Scientist: The target is a STAS domain-containing protein from Desulfobacula sp.

Target sequence: MEPSVSIKDITIKNINGKTVLGPVTSLTHKNCEQLERFFKNLLTKGVVDIVIDMKSVPLLDSCALELLVEMKNQLKKKGSDLIISDMNDVCTDILVCVKLINEFKIISTKKSRL

Starting antibody Fv, with heavy and light chains each numbered sequentially: VH: EVQLVESGGGLIQPGGSLRLSCAASGLDLDDYKMSWVRQAPGKGLEWVSVIRLLGLTYYADSVKGRFTISRDNSKNTLYLQMNSLRAEDTAVYYCARDDFGLDSWGQGTLVTVSS VL: DIQMTQSPSSLSASVGDRVTITCQASQDIGFNLNWYQQKPGKAPKLLIYDAISLHTGVPSRFSGSGSGTDFTFTISSLQPEDIATYYCQQDSFSSSTFGQGTRLEIK

Folding the sequences together gives this model.
């Protein structure tokens, strides 16, 4: 596990040359501005290999959807793309319902066996 | 080339209503955040409203409940519906595209609210 | 609500001078600050976005610096065509605020 830094409700880790942003609760109007600020700080420092780790995110609201689309567009303009990992079924269903599921690069990491 | 052209300004009495239009060419409005910004004569810039990529809207406190931002993608046109107008709403109104800052602006349209 | 305070409100300088304008946010806004130039009777023009990034086509004598609450806009060598009013703008997810503006004149 790479070293991590937690600032409020979002963890930051470097894994295999990628910067992994891990919100630790639902992405909603309550925390979208903080995630946006982290993202813009990374872009200003030239970081473009970014993963949003969603494993601890139980749900998304309309603010989160706006933010995710904007982050994808900004990364695309920098020659990269946004990667989203480990979404639960609720968040996936939300993306399907709003017809955004095919707009994102969504991956699943392998489960640890228990 | 991106062009934004505002229209619909004019003289209106307090309590009246007016709808501003911003016709866009050289861009597809639904690909960008779009804002209205106003400037009272001799004064500074005041942000009014934004419509974001997926249609979520926000307003300055001074206009909330009275103004509505919207867009019609078939006409590639942004709107600002202004109701219950007050003298302090007198300003030049600009529409602007937000793409790493407000990087394209229209020429502005003047709204004058007086008796 | 985030308040933006520009200093100075007006400024006179000679051609060739280094000009500095500051902007202070009432709370930490990271890099979410833009700078605009406005000439009389014209719409504003974007100069600097995200505090430090030069907008396409803007001359290199213009620059921005700072983050958090304290931001600086600099013209390294003032030209006659730089006479204008300059505005900072914070741009948060749900709101935006402009500074009061700084009117720049030639001595």
């Amino acid at each position: 596990m790479e070293p991590s830094v937690s600032i409020k409700d979002i963890t930051i880790k470097n894994i295999n040359g990628k910067t992994v942003l891990g919100p630790v609760t639902s992405l909603t109007h309550k925390n979208c501005e903080q995630l946006e600020r982290f993202f813009k700080n990374l872009l200003t420092k030239g970081v473009v290999d970014i993963v949003i780790d969603m494993k601890s995110v139980p749900l998304l609201d309309s603010c989160a959807l706006e933010l995710l689309v904007e982050m994808k567009n900004q990364l695309k303009k920098k020659g990269s793309d946004l990667i989203i990992s480990d979404m639960n079924d609720v968040c996936t269903d939300i993306l399907v319902c709003v017809k955004l599921i095919n707009e994102f690069k969504i991956i699943s990491t392998k489960k640890s066996r228990l | 080339e991106v062009q934004l052209v505002e229209s619909g300004g004019g003289l209106i009495q307090p309590g009246g209503s007016l709808r501003l239009s911003c016709a866009a060419s050289g861009l597809d409005l639904d690909d960008y955040k779009m804002s209205w910004v106003r400037q009272a004569p001799g004064k500074g810039l005041e942000w009014v409203s934004v419509i974001r990529l997926l249609g979520l809207t926000y307003y300055a406190d001074s206009v909330k409940g009275r103004f509505t931002i919207s867009r019609d993608n078939s006409k590639n046109t942004l709107y600002l519906q202004m109701n219950s107008l007050r003298a302090e709403d007198t300003a030049v109104y600009y529409c602007a595209r937000d793409d790493f800052g407000l990087d394209s602006w229209g020429q502005g349209t003047l709204v004058t609210v007086s008796s | 609500d985030i308040q933006m305070t520009q200093s100075p409100s007006s400024l006179s300088a000679s051609v060739g001078d280094r000009v500095t304008i500051t902007c202070q946010a009432s709370q930490d806004i990271g890099f979410n600050l833009n700078w605009y130039q406005q000439k009389p009777g014209k719409a504003p023009k974007l100069l600097i976005y995200d505090a430090i990034s030069l907008h396409t086509g803007v001359p290199s004598r213009f620059s921005g610096s700072g983050s958090g609450t304290d931001f600086t806009f600099t013209i390294s060598s003032l030209q006659p065509e730089d006479i204008a009013t300059y505005y900072c703008q914070q741009d948060s997810f749900s709101s935006s605020t402009f500074g009061q503006g700084t009117r720049l004149e030639i001595k």

Colleague: All the structures and binding outcomes here come from prediction rather than measurement.

Scientist: What does heavy D99->W do in CDR-H3?

Colleague: Predicted affinity is about the same, so the starting design remains the current lead. The aspartate forms a salt bridge with target K77. Tryptophan instead lies against target F39, K40, L43, E70 and Q74, and the pose shifts. Heavy D31 takes over the bridge to K77, while heavy K33 and R52 lose their bridges to target E70 and E36, respectively. The gains and losses appear to cancel.

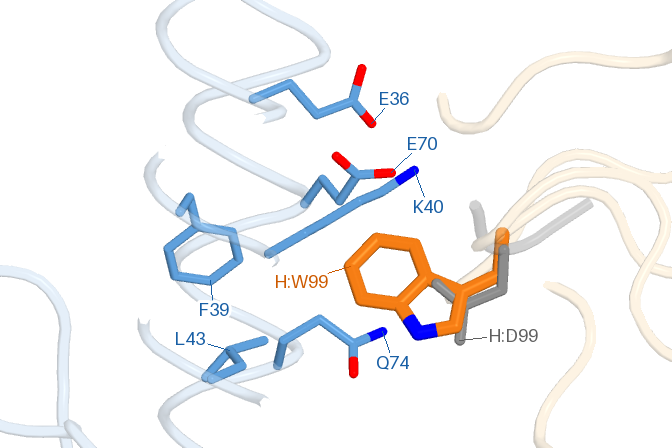
Heavy D99->W near target F39, K40, L43, E70 and Q74, with the old binder laid onto the new pose, the old side chain gray, the new one orange and target residues blue. Only one of the repeated predictions is pictured each time, with dashes for its possible hydrogen bonds; the text follows the consensus of the predictions, so the two can differ.

Scientist: How about heavy R52->K, L56->Y and D99->Y together?

Colleague: That candidate comes out far behind in the prediction and is dropped. In the current lead, heavy R52 bridges to target E36 and E70, heavy L56 rests against target S62, C63 and E66, and heavy D99 pairs with target K77. The candidate cannot be placed reliably on the target, so its contacts are unknown and no single mutation can be blamed.

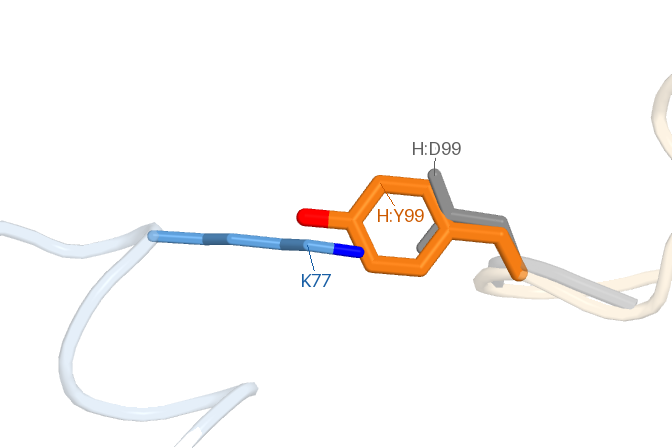
Heavy D99->Y beside target K77, with the candidate laid onto the earlier design's pose.

Scientist: And heavy L53->T, in CDR-H2?

Colleague: It is predicted to bind more tightly and becomes the current lead. Leucine leans on target V69 and E70. Threonine gives up that packing but keeps the backbone hydrogen bond to target E66. In later models of this design it also hydrogen-bonds to E70, so a small polar group may be one way to suit that acidic neighbor.

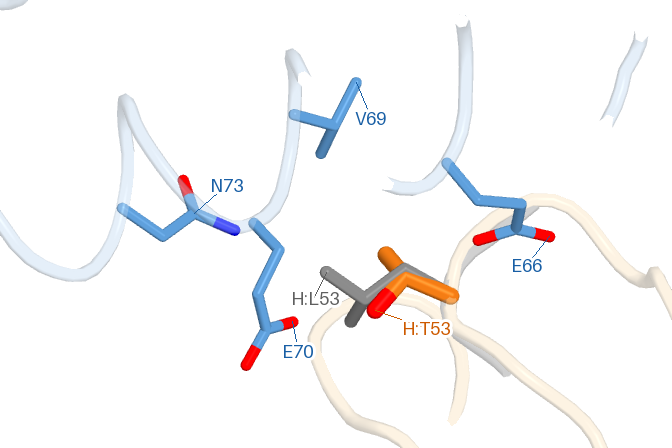
Heavy L53->T with target E66, V69, E70 and N73.

Scientist: What happens next door, with heavy L54->W?

Colleague: Predicted affinity is much lower, so leucine stays. Tryptophan keeps leucine's contacts with target L65, E66 and V69 and extends to target V98 and L100. However, heavy F100 loses its hold on target Q74 and K77. Perhaps fitting the large ring into this mostly hydrophobic patch costs the fit elsewhere.

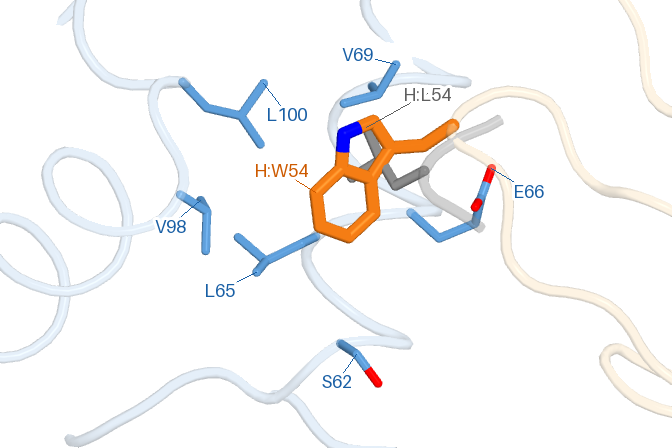
Heavy L54->W among target L65, E66, V69, V98 and L100.

Scientist: Suppose heavy F100->Y adds a hydroxyl to CDR-H3.

Colleague: The prediction is essentially level, and the current lead is unchanged. Phenylalanine lies along target Q74, K77 and K78. Tyrosine keeps Q74 and K77 and hydrogen-bonds to the backbone of Q74, but lets go of K78. A new hydrogen bond may bring little when its partners must shed water to form it.

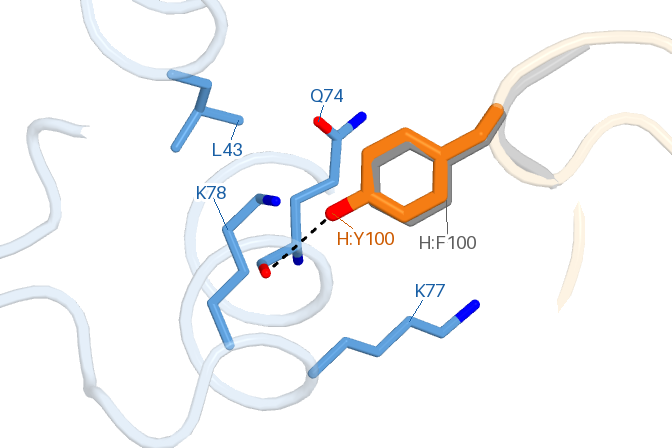
Heavy F100->Y with target L43, Q74, K77 and K78.

Scientist: What about light N32->T, in CDR-L1?

Colleague: This one comes out ahead in the prediction and is the new current lead. Asparagine only grazes target K40, whereas threonine settles against it, and light F93 picks up target C32. Lysine has a long hydrocarbon stem beneath its charge, which plausibly favors a less polar neighbor.

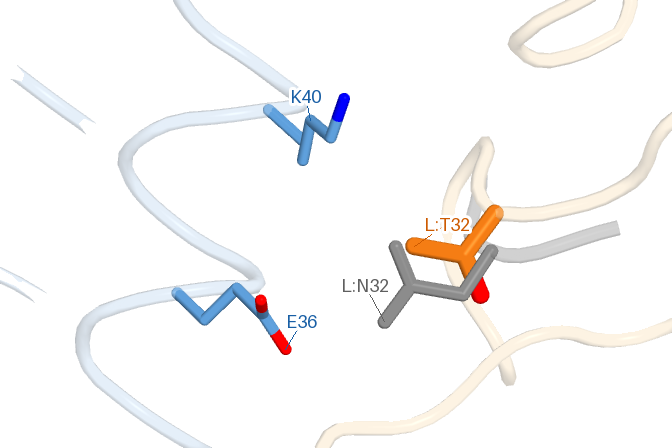
Light N32->T beside target E36 and K40.

Scientist: How does heavy Y32->F fare with light F31->Y?

Colleague: Predicted binding hardly moves, and neither is kept. Heavy 32 merely brushes target K77 with either ring, and light 31 sits against target N41 and T44 both before and after. Removing one hydroxyl and adding another leaves those contacts as they are.

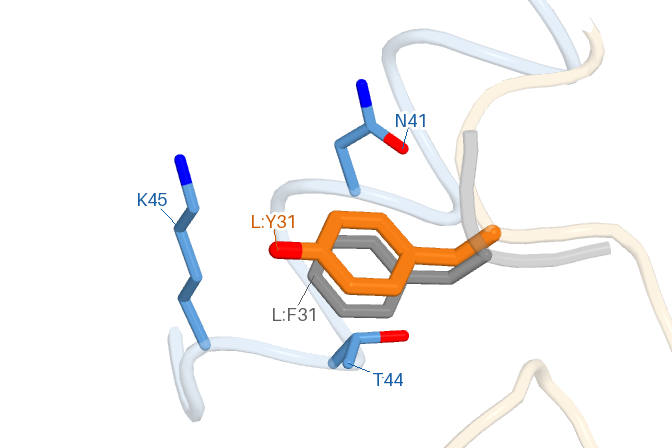
Light F31->Y with target N41, T44 and K45.

Scientist: What if heavy L56->G removes that side chain?

Colleague: The candidate is expected to be a much weaker binder, so leucine remains. The backbone hydrogen bond to target E66 survives, but the packing against target S62, C63 and E66 disappears. Heavy R52 also slips off E66, and light F93 off target E33. The leucine seems to supply cover that the backbone alone cannot, and glycine may loosen the loop too.

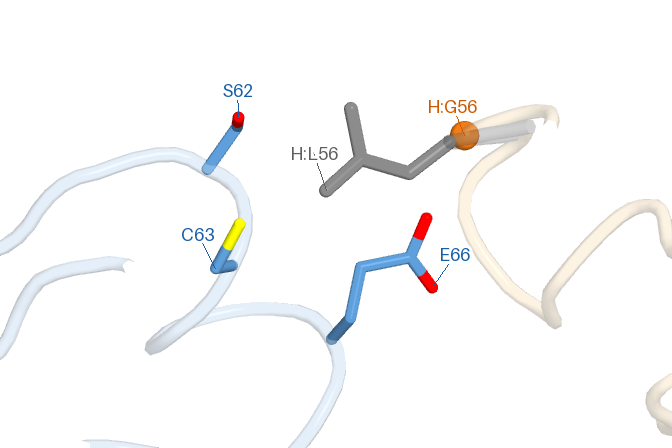
Heavy L56->G with target S62, C63 and E66.

Scientist: And a negative charge, with heavy F100->E?

Colleague: Predicted affinity stays about where it is, and phenylalanine is retained. Glutamate still touches target Q74, but exchanges the ring's packing along target K77 and K78 for a salt bridge with K77. Apparently this site can be served by either covering the lysine stems or pairing with a charge.

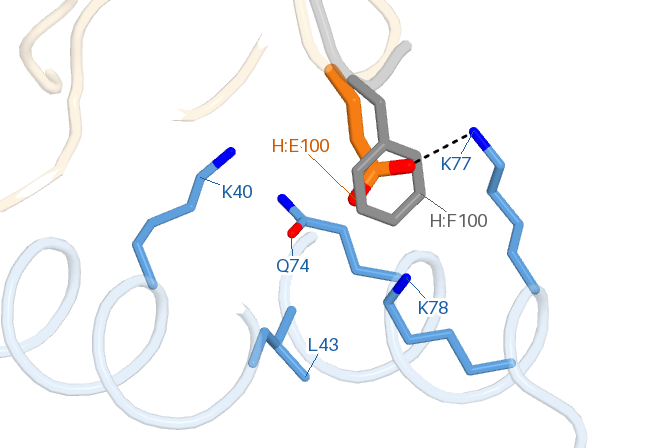
Heavy F100->E near target Q74, K77 and K78.

Scientist: What does heavy R52->N do by itself?

Colleague: It falls far behind in the prediction and is set aside. Arginine bridges to target E36 and E70 and lies against target E66. With asparagine, no dependable binding arrangement emerges. A short polar side chain probably can neither reach those charges nor fill the space between them.

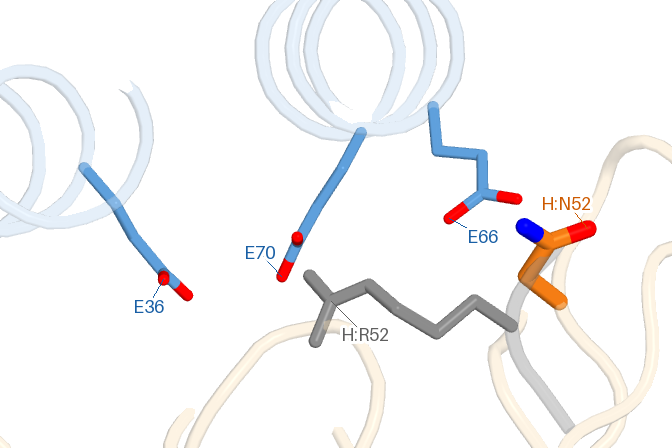
Heavy R52->N with target E36, E66 and E70.

Scientist: How about light F31->D?

Colleague: It is predicted to bind more weakly, so the current lead stands. The ring covers target N41 and T44, while aspartate makes only glancing contact with N41. Light F93 also loses target E33 and L67. Although target lysines are nearby, the aspartate forms no salt bridge, which suggests this spot rewards broad surface contact.

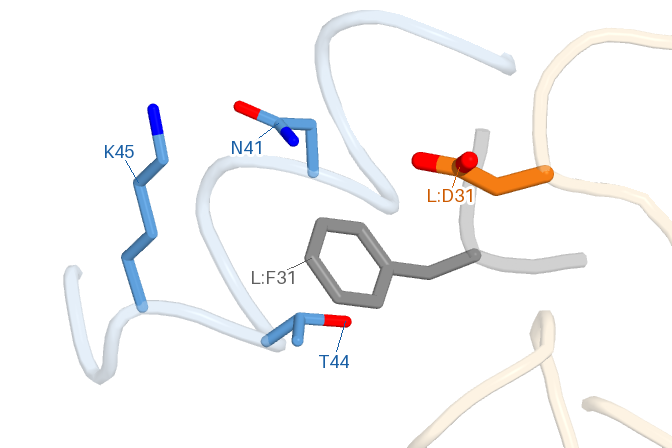
Light F31->D near target N41, T44 and K45.

Scientist: What comes of heavy R52->N and T53->Q, plus light I52->T?

Colleague: Predicted affinity is far lower, and none is carried forward. The mutations replace the arginine that bridges target E36 and E70, the threonine that hydrogen-bonds to E70, and the CDR-L2 isoleucine against target T44. The candidate's placement is too uncertain to read new contacts. Heavy R52->N does this alone, so we learn little about the other two.

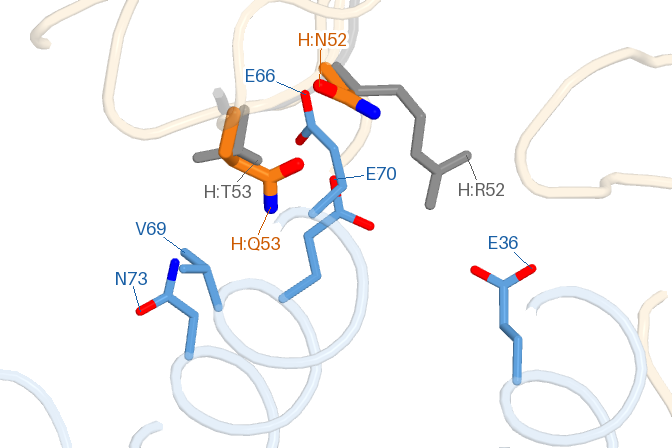
Heavy T53->Q and R52->N near target E36, E66, V69 and E70, with the candidate laid onto the earlier design's pose.

Scientist: And heavy R52->M with light T32->M and F93->L?

Colleague: That combination is expected to be a stronger binder, and all three enter the current lead. Heavy M52 keeps the contact with target E66 but forfeits the salt bridges. Light M32 spreads beyond target K40 to E36 and R37. In CDR-L3, light L93 retains target L67 and the backbone hydrogen bond to E36, while shedding the ring's packing with target C32, E33, E36 and C63. Elsewhere, heavy L54 reaches target L100 and heavy F100 reaches target L43.

No mutation can take the credit alone. Still, a positive charge at heavy 52 is dispensable in this setting. Methionine may preserve a long side chain's bulk where asparagine cannot.

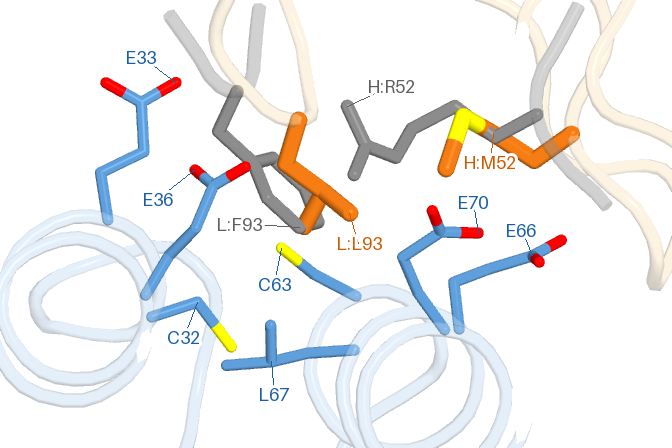
Light F93->L and heavy R52->M with target E33, E36, C63, E66, L67 and E70.

Scientist: What about heavy L56->V and F100->R, together with light I52->L?

Colleague: The prediction puts it far behind, so it is discarded. The shorter heavy V56 loses target C63. Heavy R100 keeps target L43 and Q74, but gives up packing with target K77 and K78 and brings a like charge close to K78. Light L52 meets target T44 just as isoleucine does. Light D50 also loses its salt bridge to target K40, and light Y49 its hydrogen bond to K78. Repulsion and thinner packing are both plausible causes, and this candidate cannot separate them.

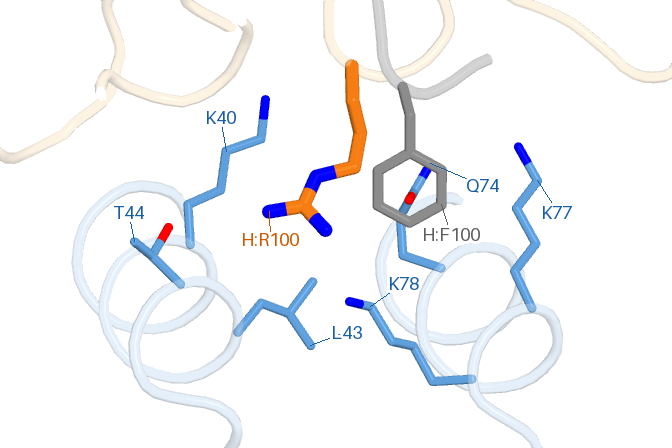
Heavy F100->R near target L43, Q74, K77 and K78.

Scientist: How do heavy T53->F and Y58->N fare?

Colleague: Predicted affinity is higher, making this the current lead. Threonine by now touches target V69 but has lost its hydrogen bond to target E70. Phenylalanine covers both residues and keeps the backbone bond to target E66. Heavy Y58 only skims target C63, and asparagine there has no lasting contact. Heavy K33 gains a salt bridge to E70, and light L93 also reaches E70.

The ring may help, but its effect isn't isolated. Leucine makes similar contacts in the starting design and is predicted to do worse than threonine, so coverage alone doesn't explain this position.

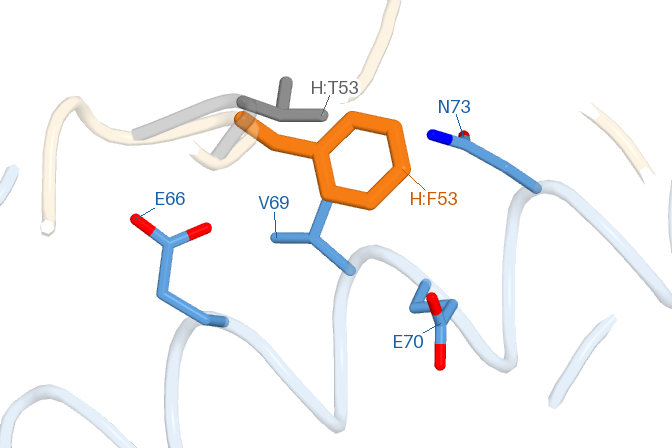
Heavy T53->F with target E66, V69, E70 and N73.

Scientist: Suppose we have heavy G55->R and L56->I with light L93->G.

Colleague: It is predicted to bind far more weakly, and the current lead holds. The backbone hydrogen bonds from heavy 55 and 56 to target E66 vanish, with the arginine scarcely meeting that glutamate. Heavy I56 also loses target C63. Light G93 keeps its backbone bond to target E36 but no longer packs against target E66, L67 or E70. Glycine at heavy 55 may permit the turn that cradles E66, though any of these losses could matter.

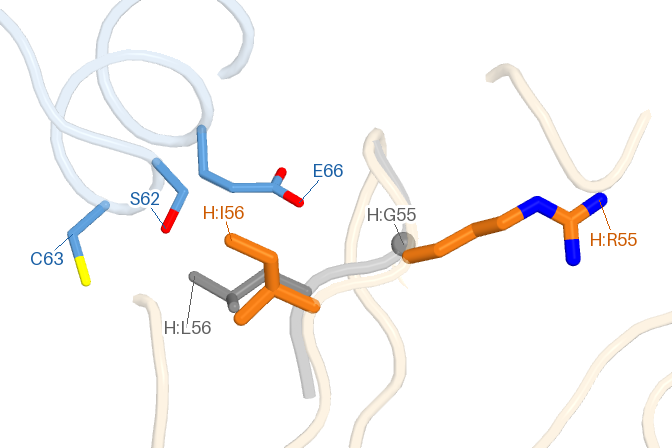
Heavy L56->I and G55->R with target S62, C63 and E66.

Scientist: What does light S92->R do?

Colleague: It comes out roughly even in the prediction, so serine is kept. Serine sits just within reach of target E33 and E36. Arginine lies against E33 and forms a salt bridge with it. If that pair remains exposed to water, it may offer little net gain.

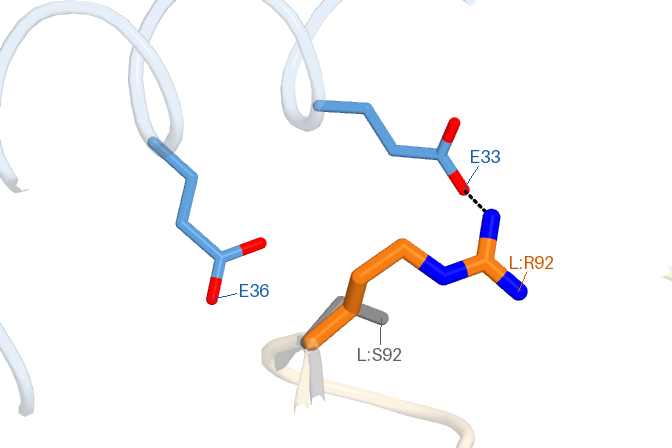
Light S92->R beside target E33 and E36.

Scientist: And heavy L54->N with L56->W?

Colleague: That candidate is expected to be a far weaker binder and is not kept. Heavy L54 normally nestles against target L65, E66, V69 and L100, and heavy L56 against target S62, C63 and E66. With one made polar and the other bulky, the prediction finds no trustworthy complex. Either could be responsible.

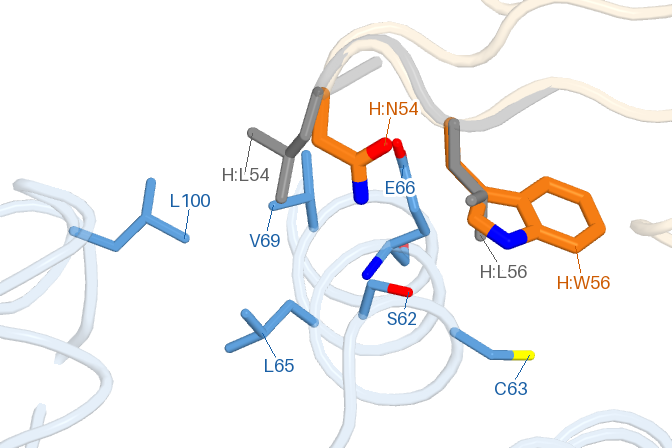
Heavy L54->N and L56->W near target S62, C63, L65, E66, V69 and L100, with the candidate laid onto the earlier design's pose.

Scientist: Which design is best overall?

Colleague: The current lead, which carries heavy R52->M, L53->F and Y58->N and light N32->M and F93->L relative to the start. It comes out far ahead of the starting design in the prediction, with a confidently modelled interface.

Final sequence: VH: EVQLVESGGGLIQPGGSLRLSCAASGLDLDDYKMSWVRQAPGKGLEWVSVIMFLGLTNYADSVKGRFTISRDNSKNTLYLQMNSLRAEDTAVYYCARDDFGLDSWGQGTLVTVSS VL: DIQMTQSPSSLSASVGDRVTITCQASQDIGFMLNWYQQKPGKAPKLLIYDAISLHTGVPSRFSGSGSGTDFTFTISSLQPEDIATYYCQQDSLSSSTFGQGTRLEIK

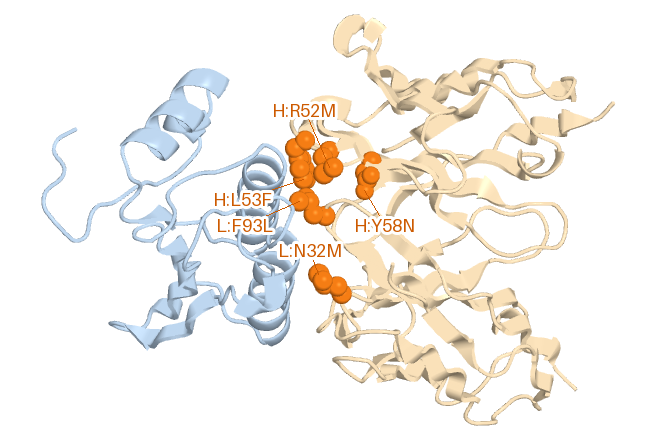
The whole final complex, with the target pale blue, the binder pale orange and side chains that differ from the start shown as orange spheres.

Scientist: So what does this target want from a binder?

Colleague: The predictions favor a CDR-H2 loop whose backbone, from heavy 53 to 56, hydrogen-bonds to target E66, with leucines at heavy 54 and 56 covering the surface around it. Every candidate that replaces either leucine or heavy G55 falls far behind, though several carry other mutations too. Heavy 52 appears to need a long side chain, arginine or, in the final setting, methionine. Heavy 53 accommodates threonine or phenylalanine.

On the light chain, the predictions favor an aromatic ring at 31 against target N41 and T44, threonine or methionine at 32 along target K40, and a hydrophobic residue at 93 against target L67. Heavy 100, beside target Q74 and K77, accepts phenylalanine, tyrosine or glutamate. The final model also has salt bridges from heavy K33, heavy D99 and light D50 to target E70, K77 and K40, respectively.

The predictions disfavor asparagine at heavy 52, tryptophan at heavy 54, glycine at heavy 56, aspartate at light 31 and, less certainly, a positive charge at heavy 100. Added hydrogen bonds or salt bridges at heavy 100 and light 92 bring no clear predicted gain, so preserving the close fit around target E66 comes first.